# A nanobody against a Leptospira PilZ domain protein

One leucine stood out at this site: a large hydrophobic side chain between two serines, in a glycine-rich loop. It belonged to our target, a PilZ domain-containing protein from Leptospira.

The target, possibly a single domain: MHYNRIPNTVTVYWSKLADQSLRLAENILKGLLHRTDSPIEPGTVLELKLGTISLSGGIQIPVKVIRCKKISEAEYDLYLNYTERDFNKIQEIEDLIRDLS

The starting nanobody: QVQLVESGGGLVQPGGRLRLSCAASGFTSAIRIMQWYRQSPGTERELVAAIIIGLGNTDYGDSVKGRFTISRDNAKTTVYLEMNSLKPEDTATYYCSALARKTEYWGRGTQVTVSS

Modelled complex:
Amino acid sequence: MHYNRIPNTVTVYWSKLADQSLRLAENILKGLLHRTDSPIEPGTVLELKLGTISLSGGIQIPVKVIRCKKISEAEYDLYLNYTERDFNKIQEIEDLIRDLS
Amino acid sequence: QVQLVESGGGLVQPGGRLRLSCAASGFTSAIRIMQWYRQSPGTERELVAAIIIGLGNTDYGDSVKGRFTISRDNAKTTVYLEMNSLKPEDTATYYCSALARKTEYWGRGTQVTVSS
């Protein structure tokens, strides 16, 4: 099980998704780690929007919050498992994040 | 490891069209993002368009949105910039860039001149 931290060069936005578990992949043991200033309840499904300087519109991918770890005042690590059904999309995002880190 | 060659620049009248090409060679399977930038003398380099090679997502600078289109070929080794409704302020050297393995590679540029 392994999480890649989203680097500071990547802008992160998100919105909560209505529960549509029939359309989401389950048990993907791979994901992202994101530092945020407010907690999100584990089990919440998010639509992440990942942007860069040249692609502010970004890449959208569904994830589930598996863990929200408080680091300090107003500082939380979100453990986000992919729920994306297109494994090629997951791999492309993983490769992009690695190259931007 | 990655070489980029731009082509398709030239002289065109206002309102005209051009299509730029950027052909990548070398370690092309590692390319993640390809971009078009432009620069006029005395100005900073300006992002024109970008594409994520594997996913196809695109974005554009505000000054060209709606007029320019970035695309890729099926092999994902060439990107294009279709430029429509060209204006004198689009006059610049256009550069292709590619991000691969944390390194940004640049072409040598192609000149686009929009003049009456």

Every structure and outcome here came from prediction, and no affinity was measured. Numbering runs sequentially along each chain, without an antibody scheme.

That leucine, target L55, lay against binder A50, I52 and D59 in CDR2. Binder Q35, N57 and D59 hydrogen-bonded to the surrounding loop. On a neighbouring target helix, binder I33 met L96 and binder R32 formed a salt bridge with D99. The binder had its own L55, which rested against target I59, K89 and E92.

Each variant was built on the best design so far, the template, and compared with it. Substitutions always refer to the binder.

## 1. R32D + D59F

R32D + D59F scored far below the template. Aspartate put a negative charge where arginine had paired with target D99, and phenylalanine could not supply the hydrogen bonds to target S56 and G57. Either might have hurt, but the variant could not be placed reliably on the target.

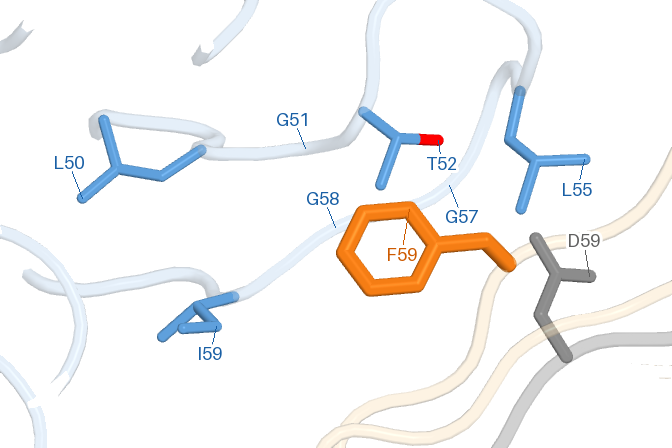
D59F near target L55, G57 and G58, with the old side chain gray, the new one orange and target residues blue. Each close-up shows one of several predicted models, with close polar atoms joined by dashes; the text counts only contacts that most of the models share.

## 2. R32Q + I52F

R32Q + I52F was a poorer predicted binder. Glutamine gave up the charge facing target D99, while phenylalanine may have been too bulky where isoleucine had met target L55 and I59. The new contacts were uncertain.

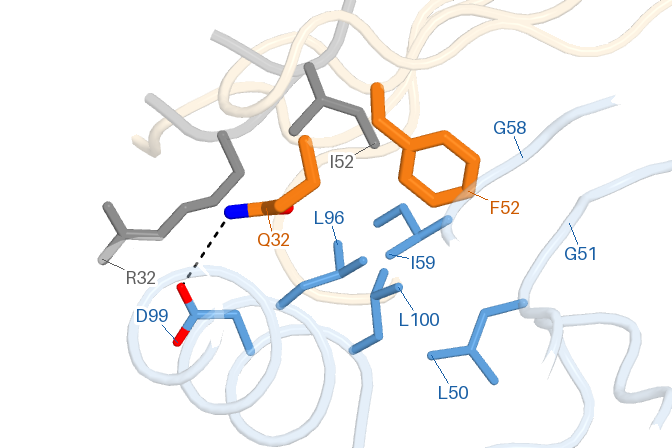
I52F and R32Q, with target I59, L96 and D99.

## 3. A50V + D59L + R101Q

With A50V + D59L + R101Q, the design scored far below the template. Two substitutions added hydrophobic bulk near target L55, at the cost of the aspartate's hydrogen bonds. The third removed a positive charge that had grazed target D99. No dependable complex emerged to tell their effects apart.

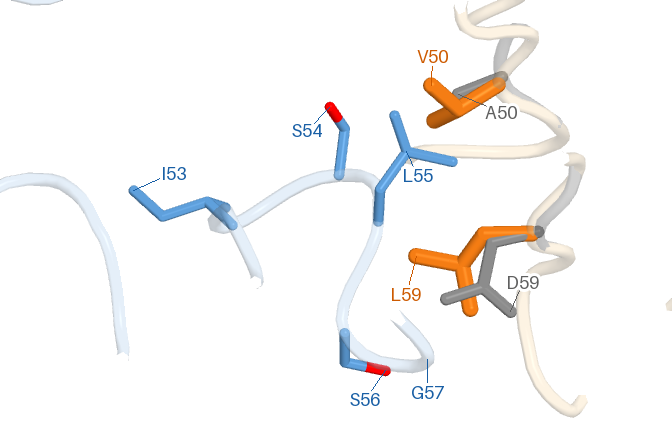
D59L and A50V near target S54, L55 and S56, laid onto the template's pose.

## 4. N57H + K102L

N57H + K102L scored below the template. Binder N57 had hydrogen-bonded to the backbone of target G58, and K102, in CDR3, had lain against target D99. Histidine may have missed that bond's geometry, and leucine offered an acid no countercharge, though the variant's placement was unresolved.

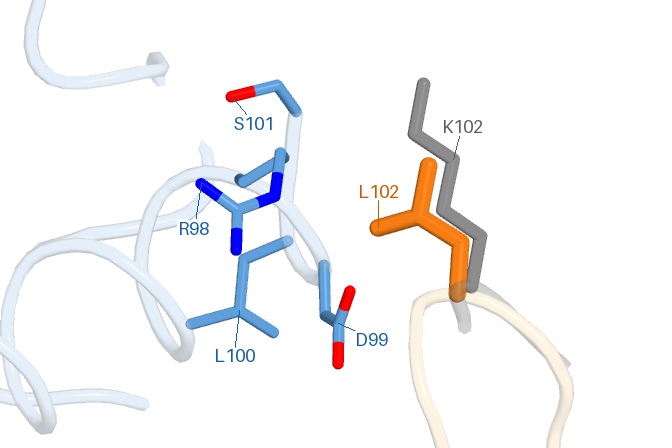
K102L beside target R98 and D99, superimposed on the template's pose.

## 5. G54R + R101Y

G54R + R101Y made a much poorer predicted binder. The original residues had only brushed target E92 and D99, respectively. In effect, a positive charge moved from CDR3 to CDR2. No clear binding mode resulted, and those faint starting contacts did not explain the drop.

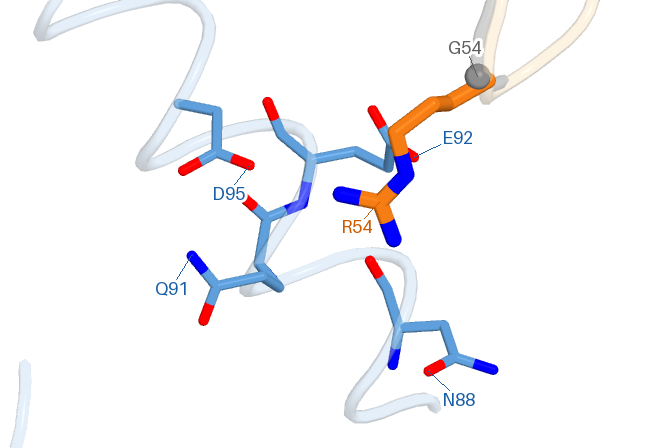
G54R near target E92 and D95, laid onto the template's pose.

## 6. I33V + A100L

The pair I33V + A100L scored below the template. Valine shortened a CDR1 side chain that had touched target L96, while leucine enlarged a CDR3 position with no steady partner. Looser packing was one possible cause, but the model was too uncertain to show it.

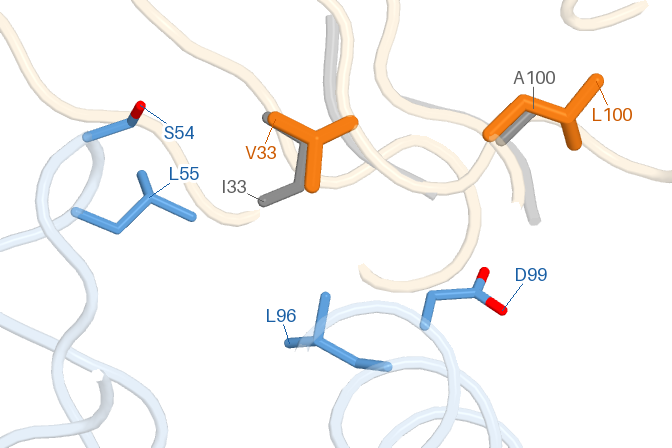
I33V and A100L, with target L55, L96 and D99.

## 7. Q35S + D59Y

Q35S + D59Y was a poorer predicted binder. Both original residues had hydrogen-bonded to the target loop, Q35 to S54 and D59 to S56 and G57. Serine has less reach than glutamine, and tyrosine's ring may have fitted the loop badly. Where either settled was unclear.

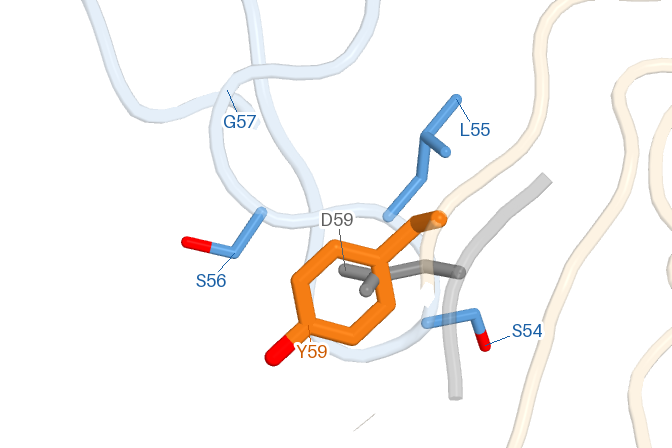
D59Y beside the target loop from S54 to G57.

## 8. G54K + N57M

G54K + N57M scored below the template. Lysine offered a charge near target E92, but methionine could not keep asparagine's hydrogen bond to target G58. That loss may have outweighed any attraction, although there was no trustworthy complex to check.

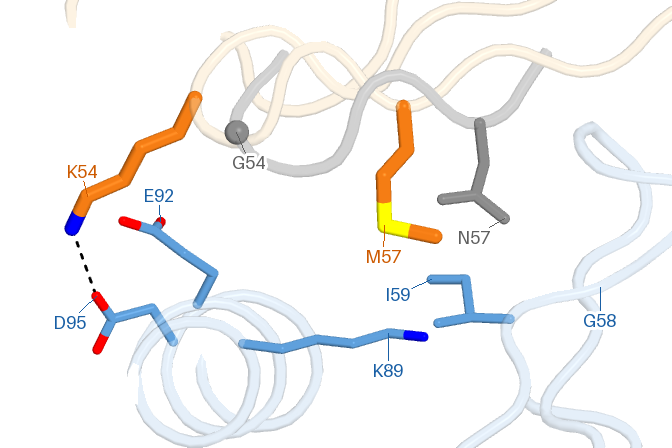
N57M and G54K, with target G58, I59 and E92.

## 9. I52N + L55Y

I52N + L55Y proved a much poorer predicted binder. These two aliphatic CDR2 residues had shared target I59. One became small and polar, the other large and aromatic, which plausibly spoiled a hydrophobic patch. The prediction gave no definite arrangement.

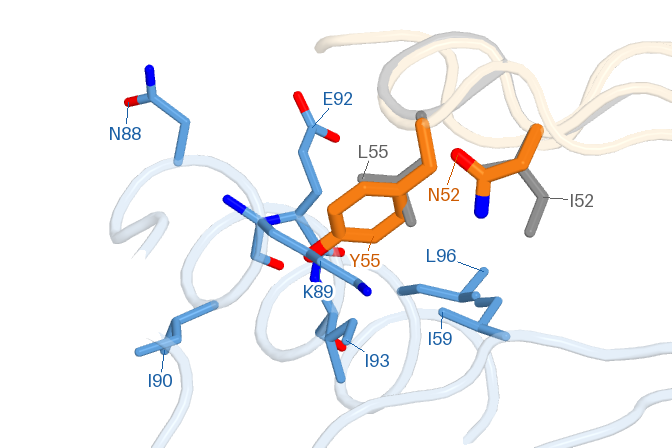
L55Y and I52N near target I59, K89 and E92, overlaid on the template's pose.

## 10. G54R + D59L + R101Q

Together, G54R + D59L + R101Q scored far below the template. An arginine arrived near target E92, another left the edge of target D99, and the aspartate bonded to the target loop became hydrophobic. With the new contacts unresolved, no single substitution could be blamed.

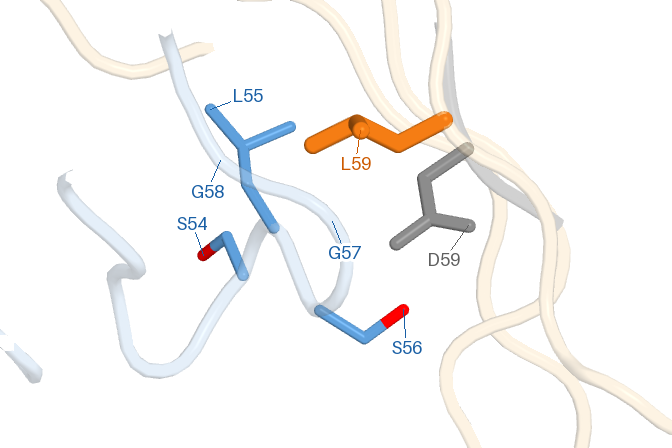
D59L beside target L55, S56, G57 and G58.

## 11. A30V + R32P + I33L

A30V + R32P + I33L, all in CDR1, gave a poorer predicted binder. This stretch had faced target D95, L96 and D99. Proline removed the salt-bridging arginine and restricted the backbone, while its neighbours changed shape. Any of these could have mattered, and the docking remained doubtful.

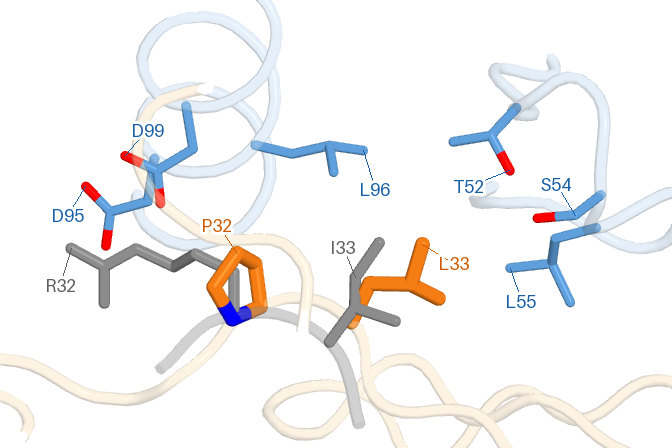
R32P and I33L, with target D95, L96 and D99.

## 12. R32D + K102N

R32D + K102N scored below the template. Two positive side chains had met target D99, and now one was negative and the other neutral. A worse charge match to the acidic helix seemed likely, though no firm structure supported that reading.

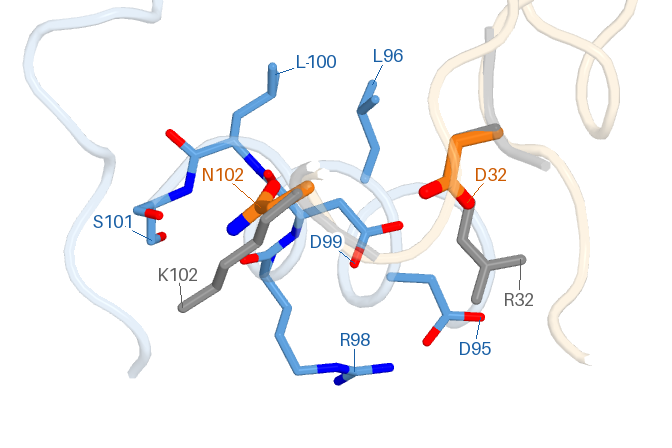
R32D and K102N near target D95, R98 and D99, laid onto the template's pose.

## 13. G54R + D59L + E104T

G54R + D59L + E104T scored far above the template, and all three substitutions were carried forward. Where glycine had hardly reached target E92, binder R54 lay along it and formed a salt bridge. Binder L59 traded the aspartate's hydrogen bonds for close contact with target G57 and G58, while still touching target L55. Glycines leave their backbone exposed, so a nonpolar side chain can settle against them.

The surroundings shifted too. Binder R32 gained a salt bridge to target E92, N57 reached target I59, and framework L47 moved from target S54 to L55. Binder Q35 lost its bond to target S54, and A50 drew away from target L55.

Now recall variant 10, which also carried G54R + D59L. This one differed only in keeping R101 and adding E104T. Binder position 104 had no steady target contact before or after, so contacts did not explain the reversal. Perhaps a more positive CDR3 suited the acidic helix, or the loop adopted a different shape.

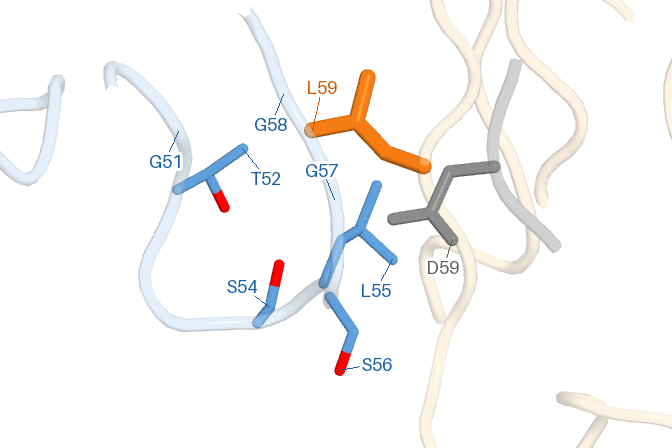
D59L with target L55, G57 and G58 and their loop neighbours.

## 14. R54K + L99F

R54K + L99F was a much poorer predicted binder than the new template. Lysine kept the charge facing target E92 but lacked arginine's broad, forked tip. In CDR3, phenylalanine replaced a leucine fitted against target D99 and L100. Shape may have mattered at either position, but the variant had no reliable placement.

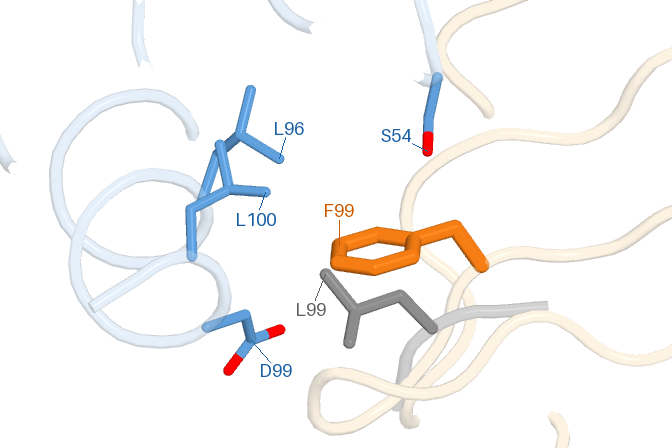
L99F near target L96, D99 and L100.

## 15. A50V + R101Q

A50V + R101Q was a better predicted binder and became the template. Alanine had only skimmed target L55, whereas valine, with two more methyl groups, sat against it. Binder position 101 bonded to target D99 through its backbone, so glutamine preserved that link.

Filling the space beside the leucine was the likelier benefit, though it was not tested alone. Both substitutions had also appeared in variant 3, so their value apparently depended on the rest of the binder.

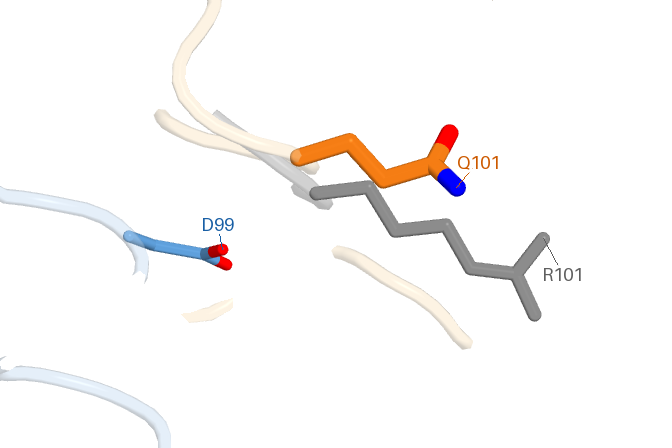
R101Q beside target D99.

## 16. R32Q + L55I

R32Q + L55I scored far below the template. By now binder R32 formed salt bridges with both target D95 and D99, which neutral glutamine could not replace. Isoleucine moved the branch point of a side chain nestled among target I59, K89 and E92. Lost charge or altered fit could have contributed, and the modelled complex was inconclusive.

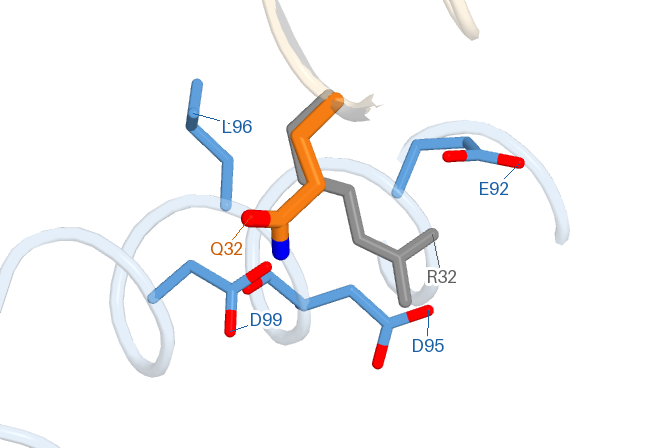
R32Q near target D95 and D99, superimposed on the template's pose.

## 17. R54K + N57S

R54K + N57S gave a much poorer predicted binder. Lysine still touched target E92, but the salt bridge was gone. Serine lost the hydrogen bond to target G58 and scarcely reached that residue or target I59. Both swaps looked conservative, yet each cost a polar interaction, suggesting that reach and geometry mattered here.

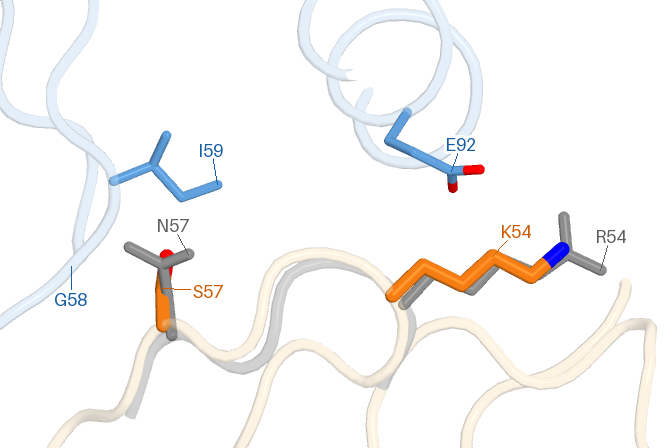
N57S and R54K, with target G58, I59 and E92.

## 18. T58P + L59D

With T58P + L59D, the design scored far below the template. Binder T58 had made a backbone-to-backbone hydrogen bond with target G58, a pairing that proline, rigid and lacking an amide hydrogen, could disrupt. Restoring aspartate put a charge where leucine had covered target G51, L55, G57 and G58. Both explanations stayed tentative, since no convincing complex was found.

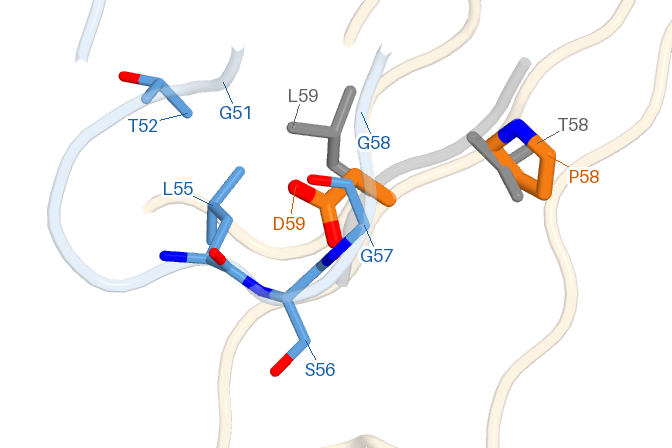
L59D and T58P near target G51, L55 and G58, laid onto the template's pose.

## 19. I52V + L59M + L99P

I52V + L59M + L99P was a much poorer predicted binder. Valine kept contact with target I59 but fell short of L96, and proline lost hold of target D99 and L100. Methionine met the same loop residues as leucine had, so the losses along the helix looked the more probable cause.

Elsewhere, binder R32 shifted its packing from target D99 to L96. Framework Y60 gained a backbone hydrogen bond to target S56, while binder D62 and K65 lost their contacts with that serine.

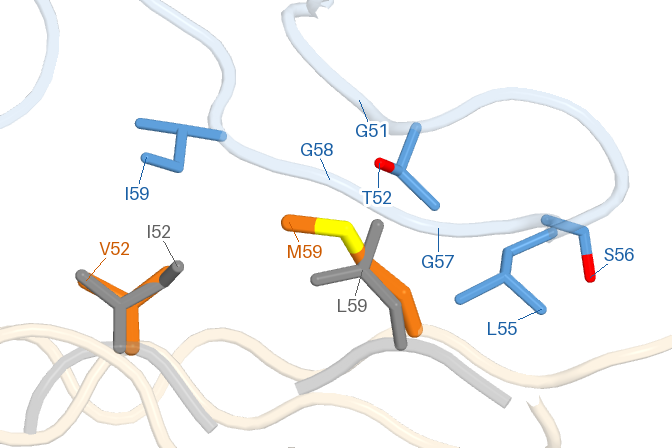
L59M and I52V, with target G51, L55, G58 and I59.

## What this target wants from a binder

The best design was variant 15, carrying A50V + G54R + D59L + R101Q + E104T. It scored far above the start, and its interface was predicted with confidence.

Its sequence: QVQLVESGGGLVQPGGRLRLSCAASGFTSAIRIMQWYRQSPGTERELVAVIIIRLGNTLYGDSVKGRFTISRDNAKTTVYLEMNSLKPEDTATYYCSALAQKTTYWGRGTQVTVSS

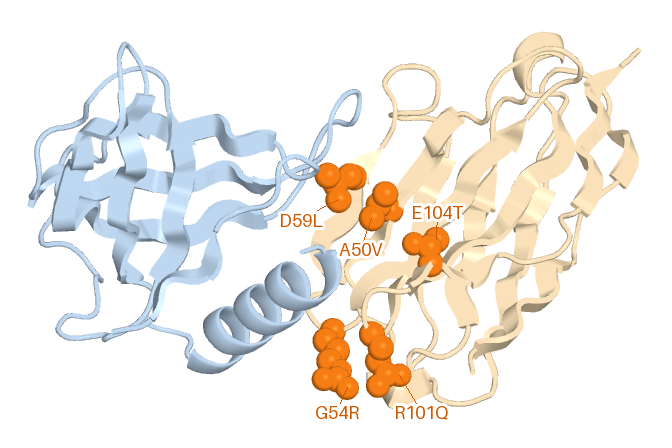
The whole final complex, with the target pale blue, the binder pale orange and side chains that differ from the start as orange spheres.

At the target loop, the predictions favored aliphatic side chains: binder L47, V50 and L59 around target L55, and binder I52 and L55 against target I59. Hydrogen bonds bordered that patch, from binder N57 and the T58 backbone to target G58, and from binder D62 and the Y60 backbone to target S56.

At the helix, they favored long, positive side chains: binder R54 for target E92, and R32 for target D95 and D99, with binder K102 alongside. Binder I33 and I52 covered target L96, and binder L99 reached target L100. Position 101 bonded through its backbone and accepted glutamine, while the role of binder T104 remained unexplained.

The predictions argued against removing the charge at binder position 32, exchanging R54 for lysine, replacing N57, resizing I52 or L99, and putting proline into contacting segments. These lessons all came from combined substitutions, so they apply most safely in context: the same G54R + D59L pair appeared in both a large loss and a large gain.